# Designing a minibinder against a GCN5-related N-acetyltransferase

The target is a GCN5-related N-acetyltransferase from Actinomycetes.

Target sequence: MADRARLLSRYRELVLDELPRQARAEGWVVTADHCFGRIVLDHAVQARWYDVLDRRRSPAFAQLDDDRLAAAVALAERIAAEGDPLLRELDAQSLAWRGKRAGGRARPA

Starting binder sequence: NKEELEITPSMEKFVKKNFKKVVKKLGKEKIFDKSMKLFKKNPDLFWIVYNYLAQDDFDIKKEGKIVLKIVEEELKKAQ

Folding the sequences together gives this model.
Amino acid sequence: MADRARLLSRYRELVLDELPRQARAEGWVVTADHCFGRIVLDHAVQARWYDVLDRRRSPAFAQLDDDRLAAAVALAERIAAEGDPLLRELDAQSLAWRGKRAGGRARPA
Amino acid sequence: NKEELEITPSMEKFVKKNFKKVVKKLGKEKIFDKSMKLFKKNPDLFWIVYNYLAQDDFDIKKEGKIVLKIVEEELKKAQ
């Protein structure tokens, strides 16, 4: 992709700054940057991300190929636009991939 | 220094808090200050430690020793 550098920069802006800030201001289900990283990366690889990417290589988002990186940025942009209802669904799926019960009935918005 | 490796203050605070828990649980408090200084000088190491600590399923008893081994090896190289 001709714009990989732009996608890497955009990922950082969304995941490490904009989403956590918006989440704190609006009281979303998660607010920490590391939570957004977990959610976005898990969805980019459709699994617990460190089963596909390497925790011993830095940083994890830079290990995504161009297509997955673009999908991660697109998902982060969707979260910014749609907010907590989408985020709750994505968080629940991320936790499910990790063998955690997403709290189906116990995890309302 | 690549933009993708930049460390935010929020990330530093998170790693400081959780790495402190690791060293306390595993009896390695003496390396804490040196480790935090090394993380500032070695962004790749910081990101590796962050990758482990930032997972909701991180287990200090099982994975804490892995993190400490990585950090101690890098401390040894720095000295």
């Amino acid at each position: 992709m001709a714009d990989r550098a732009r996608l890497l920069s955009r990922y950082r802006e969304l995941v490490l700054d904009e989403l956590p800030r918006q989440a704190r201001a609006e009281g979303w289900v998660v607010t920490a940057d590391h939570c957004f990283g977990r959610i976005v990366l898990d969805h980019a690889v459709q699994a617990r991300w460190y089963d596909v990417l390497d925790r011993r290589r830095s940083p994890a988002f830079a290990q995504l190929d161009d297509d997955r990186l673009a999908a991660a940025v697109a998902l982060a942009e969707r979260i910014a636009a749609e907010g907590d209802p989408l985020l709750r669904e994505l968080d629940a799926q991320s936790l499910a991939w990790r063998g955690k019960r997403a709290g189906g009935r116990a995890r309302p918005a | 220094n690549k933009e993708e490796l930049e460390i935010t203050p929020s990330m530093e605070k998170f790693v400081k808090k959780n790495f402190k828990k690791v060293v306390k649980k595993l009896g390695k408090e003496k390396i804490f200050d040196k480790s935090m200084k090394l993380f500032k000088k070695n962004p790749d190491l910081f990101w590796i430690v962050y990758n482990y600590l930032a997972q909701d399923d991180f287990d200090i008893k099982k994975e804490g020793k892995i993190v400490l081994k990585i950090v101690e090896e890098e401390l040894k190289k720095a000295q």

All structures and binding outcomes here are computed predictions, not experimental measurements.

1. The first candidate makes the replacement W47Y in the binder's third helix, where Trp47 rests against target Ser58, Pro59 and Phe61. Predicted affinity falls relative to the starting sequence. Tyr47 keeps target Ser58 and Pro59 but loses Phe61, suggesting that the smaller ring cannot span this patch.

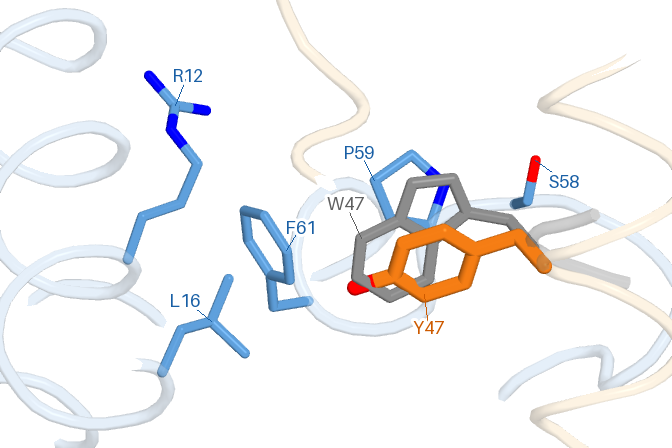
W47Y near target Ser58, Pro59 and Phe61, with the old side chain gray, the new one orange and target residues blue. Each close-up shows one of several predicted models, with close polar atoms joined by dashes; the description keeps to bonds found in a majority of the models.

2. In E4Y+I48H+D57Y+E63K, the outgoing Glu4 and Ile48 touch target Phe61 and Arg56 respectively, while Asp57 forms salt bridges with target Arg48 and Arg98, and Glu63 with target Arg55. Predicted affinity is far lower. No reliable binding arrangement emerges, possibly because acidic partners for these arginines are removed.

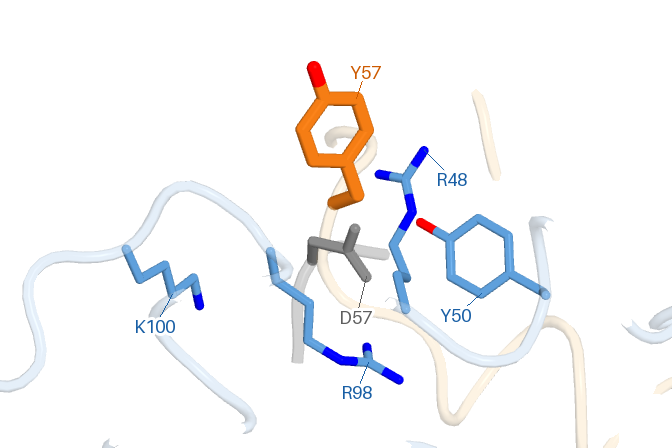
D57Y, overlaid on the earlier pose, near target Arg48, Tyr50 and Arg98.

3. E3D+E4Y+E6K+Y52F alters the binder's N-terminal loop, where Glu3 and Glu6 bond to target Arg12 and Glu4 touches target Phe61, and helix 3, where Tyr52 lies against target Arg55 and Arg56. Predicted affinity rises sharply, and this candidate becomes the parent sequence for further replacements. Tyr4 contacts target Leu8, Arg12, Pro59, Phe61 and Ala62. Lys6 keeps a backbone hydrogen bond to target Arg12, which Asp3 only grazes, and Phe52 preserves the earlier packing. Aromatic coverage of a largely nonpolar patch may help, but no replacement is isolated.

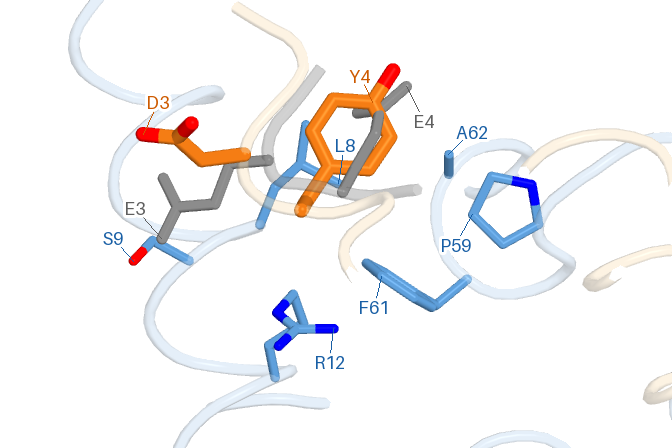
E4Y+E3D near target Leu8, Arg12, Pro59 and Phe61.

4. I7S+M11Y+W47L+F52W replaces Ile7, which has no stable contact; Met11 and Trp47, which share target Leu16; and Phe52, beside target Arg55 and Arg56. Trp47 also covers target Ser58, Pro59 and Phe61. The candidate is a much poorer predicted binder. Its placement is uncertain; shrinking Trp47 is a plausible cause, given the first candidate.

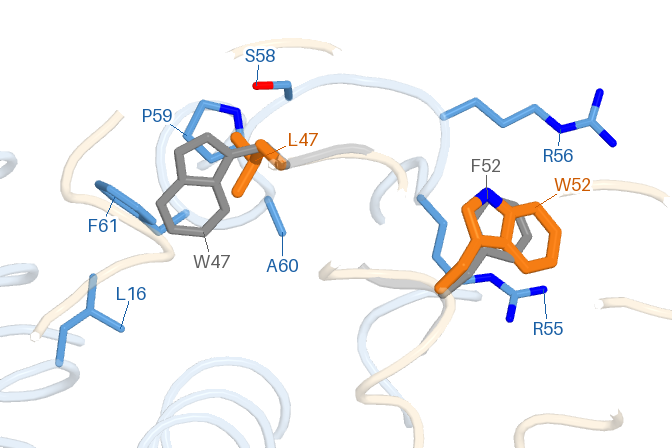
W47L+F52W, overlaid on the earlier pose, near target Arg55, Arg56, Pro59 and Phe61.

5. L5E+F52A+Q55Y+D56Q changes Leu5, on target Pro59; Phe52, on target Arg55 and Arg56; Gln55, hydrogen-bonded to target Trp49 and Arg98; and Asp56, paired with target Arg98 and Lys100. Predicted affinity falls steeply. The complex cannot be modelled confidently, perhaps because nonpolar packing and charge pairing are stripped together.

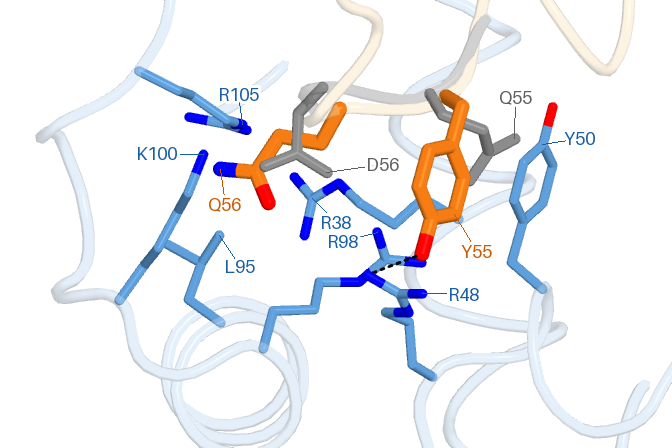
D56Q+Q55Y near target Tyr50, Arg98 and Lys100.

6. Y4E+K6Y+D44E+I48Q exchanges Tyr4, on the patch around target Phe61; Lys6 and Asp44, bonded to target Arg12 and Ser58 respectively; and Ile48, against target Arg56 and Arg57. Predicted affinity is much lower. Glu4 merely brushes target Arg12, whereas Tyr6, Glu44 and Gln48 still engage target Arg12, Ser58 and Arg56 respectively. Uncovering the nonpolar patch probably contributes.

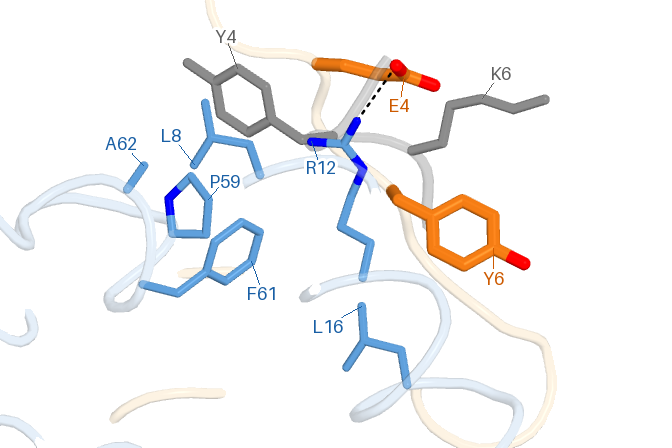
Y4E+K6Y near target Leu8, Arg12 and Phe61.

7. I48N+Y50S+N51T+A54D lies entirely in helix 3. Binder Ile48 and Asn51 hold the target's Arg55–Arg57 loop, binder Tyr50 bonds to target Asp33 and His34, and Ala54 touches that histidine. The result is a far poorer predicted binder. No dependable pose is found, plausibly because shorter side chains weaken the helix's hold on both regions.

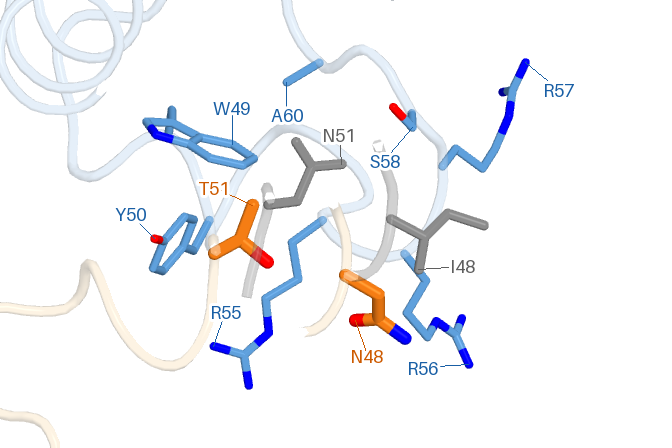
N51T+I48N near target Trp49, Arg55, Arg56 and Arg57.

8. A54G removes a methyl group that touches target His34 at the end of the binder's third helix. Predicted affinity is higher, making this the parent sequence. The Gly54 backbone hydrogen-bonds to target His34, probably because the absence of a side chain allows a closer approach.

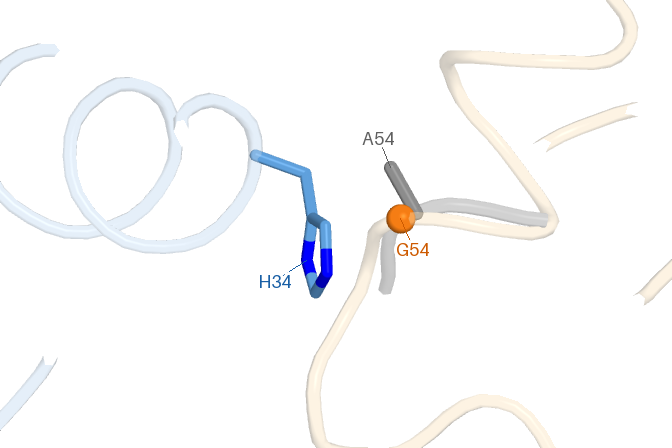
A54G beside target His34.

9. In K6H+D59M+I66M+I70V, the original Lys6 bonds through its backbone to target Arg12, and Asp59 has no lasting partner. In helix 4, Ile70 rests on target Arg56, which Ile66 skims. Predicted affinity falls. His6 keeps the bond, the methionines make little or no contact, and Val70 loses target Arg56. Either the shorter valine or the loss of lysine could be responsible.

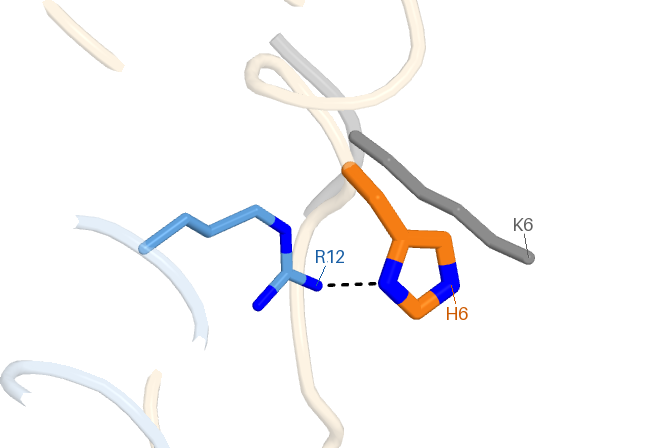
K6H beside target Arg12.

10. K6L changes only the loop lysine whose backbone bonds to target Arg12. This candidate is a poorer predicted binder. Leu6 retains the bond, and binder Ser10 gains one to target Asp33, so the contacts do not explain the decline.

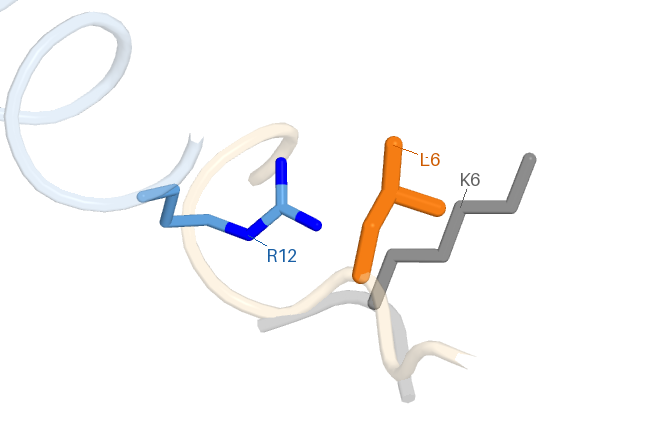
K6L beside target Arg12.

11. Q55E acts just after helix 3, where Gln55 hydrogen-bonds to target Trp49 and Arg98 and lies against target Tyr50. Predicted affinity is essentially unchanged, and the parent sequence stays. The similarly shaped Glu55 keeps the packing and forms a salt bridge with target Arg98, but binder Asp57 loses its own, so the effects may cancel.

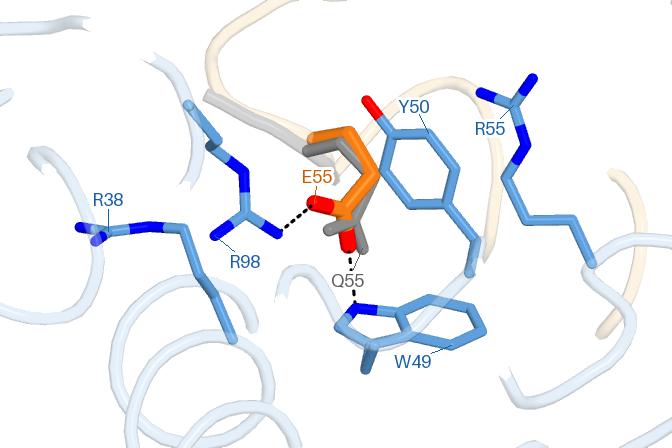
Q55E near target Trp49, Tyr50 and Arg98.

12. D3E+Y4D+E12F+D44K replaces Asp3, scarcely touching target Arg12; Tyr4, on the patch around target Phe61; Glu12, without a steady partner; and Asp44, bonded to target Ser58. Predicted affinity holds about level, and the candidate is not carried forward. Asp4 still contacts target Leu8, Pro59 and Phe61, and the Lys44 backbone bonds to target Ser58. A new salt bridge from Glu3 to target Arg12 may offset the missing ring.

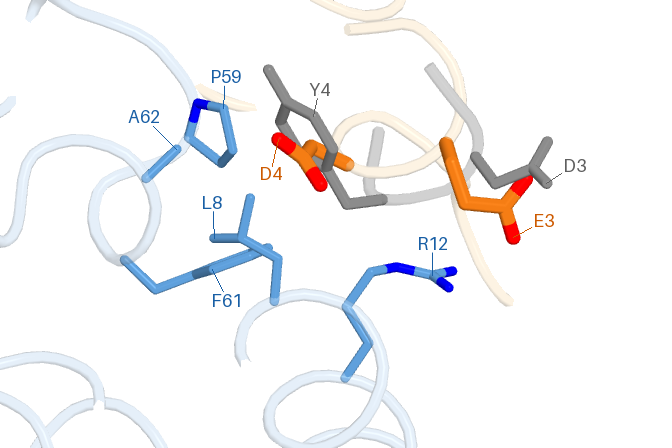
Y4D+D3E near target Leu8, Arg12, Pro59 and Phe61.

13. Q55W substitutes tryptophan for the glutamine bonded to target Trp49 and Arg98. Predicted affinity falls sharply. Trp55 lies against target Arg38 and Tyr50 but makes neither hydrogen bond, suggesting that this site needs a well-placed polar group more than bulk.

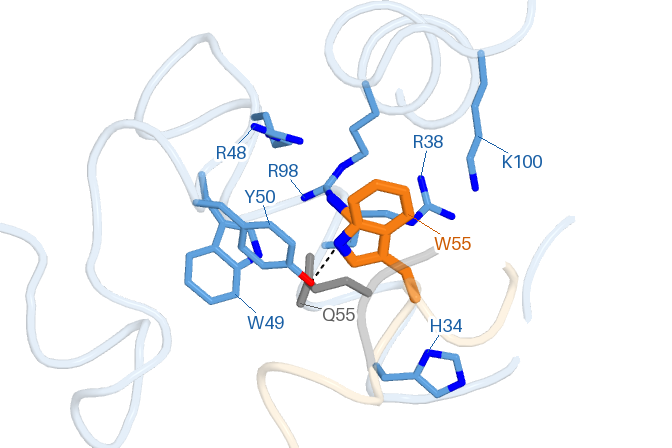
Q55W near target Arg38, Trp49, Tyr50 and Arg98.

14. F58I replaces a binder loop residue with no persistent target contact. Predicted affinity is lower. Ile58 makes none either, while binder Ile48 loses target Arg57. Direct contacts offer no explanation, although Phe58 might support the shape of its loop.

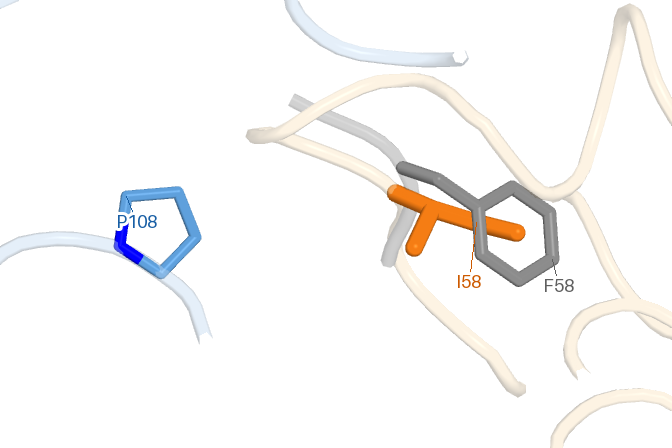
F58I beside target Pro108.

15. K16E+F52Y+G54A+Q55E changes Lys16, away from the interface; Phe52, on target Arg55 and Arg56; Gly54, bonded to target His34; and Gln55, bonded to target Trp49 and Arg98. A poorer predicted binder results. Tyr52 adds a hydrogen bond to target Arg56 and Glu55 a salt bridge to target Arg98, but Ala54 loses the backbone bond. Reversing the favorable A54G is the likeliest cost.

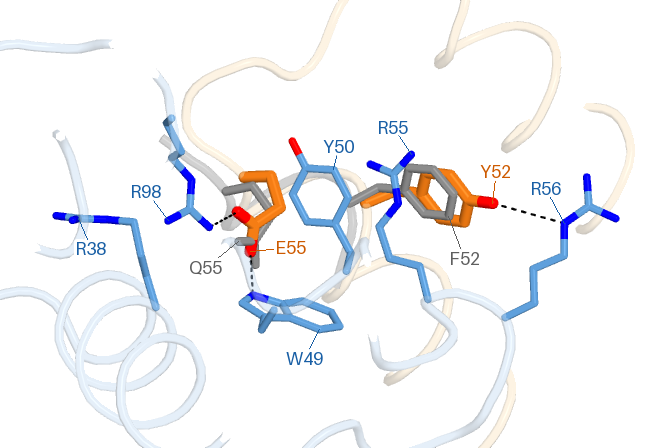
Q55E+F52Y near target Trp49, Arg56 and Arg98.

16. F52W enlarges the helix 3 ring lying against target Arg55 and Arg56. Predicted affinity barely moves, so the parent sequence keeps Phe52. Trp52 contacts target Arg55 and bonds to its backbone but leaves Arg56, apparently an even exchange.

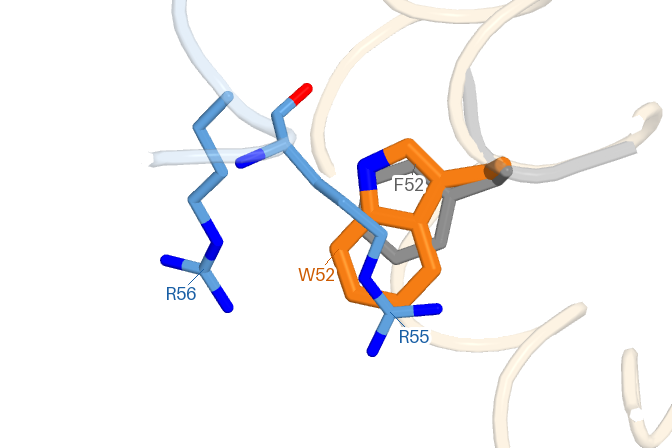
F52W near target Arg55 and Arg56.

17. K6Y puts an aromatic residue where Lys6 makes its backbone bond to target Arg12. Predicted affinity falls. Tyr6 leans on that arginine without the bond. Because leucine keeps the bond and also fares poorly, the lysine side chain itself may matter, perhaps by suiting an exposed loop.

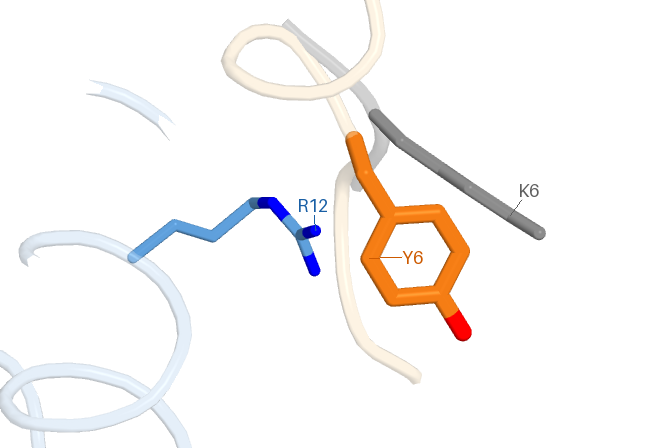
K6Y beside target Arg12.

18. D3E lengthens an acidic loop residue that only grazes target Arg12. Predicted affinity is about the same, and the parent sequence is retained. Glu3 remains equally marginal, suggesting that its salt bridge in candidate 12 depends on the accompanying replacements.

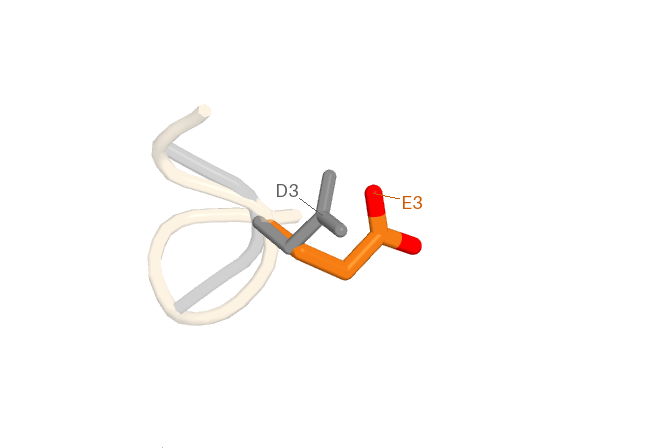
D3E, with no target residue close enough to draw.

19. D3Y+F52K+D56S+I66E replaces the peripheral Asp3 and Ile66; Phe52, on target Arg55 and Arg56; and Asp56, which touches target Arg38 and Leu95 and pairs with target Lys100. Predicted affinity is far lower. The binder has no trustworthy placement, possibly because a lysine now faces arginines while an acidic partner disappears.

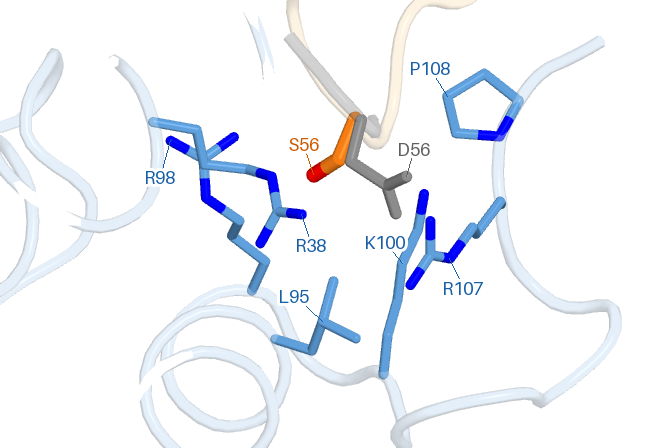
D56S, overlaid on the earlier pose, near target Arg38, Leu95 and Lys100.

The best design is candidate 8, which carries E3D+E4Y+E6K+Y52F+A54G and is a far better predicted binder than the starting sequence.

Final binder sequence: NKDYLKITPSMEKFVKKNFKKVVKKLGKEKIFDKSMKLFKKNPDLFWIVYNFLGQDDFDIKKEGKIVLKIVEEELKKAQ

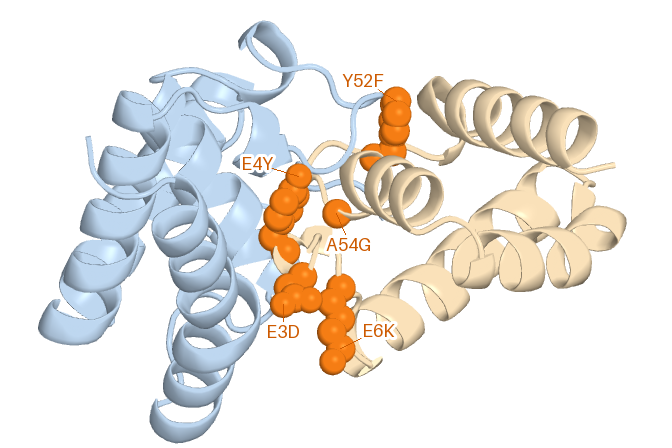
The final complex, with the target pale blue, the binder pale orange and side chains that differ from the start as orange spheres.

The predictions favor an interface carried by the binder's third helix, the loop after it and the N-terminal loop. Single replacements give the clearest guidance: a large tryptophan ring at position 47 to reach target Phe61, glycine at 54 to approach target His34, and glutamine or glutamate at 55 to bond with target Trp49 and Arg98. Position 52 accepts phenylalanine or tryptophan against target Arg55. Binder Lys6 and Phe58 are also preferred, for reasons the contacts leave unclear.

Combined replacements lend weaker support to covering the patch around target Phe61 from position 4, where tyrosine serves well but is not indispensable. They likewise favor keeping the hydrogen bonds of binder Tyr50 and Asn51, the nonpolar Ile48 and Ile70 against target Arg56, and acids at 56, 57 and 63 opposite the target's basic residues. For predicted affinity, the changes to avoid are a smaller ring at 47, a bulky aromatic at 55, leucine or tyrosine at 6, isoleucine at 58 and, more tentatively, removing acids or adding positive charge beside the target's arginine-rich loop.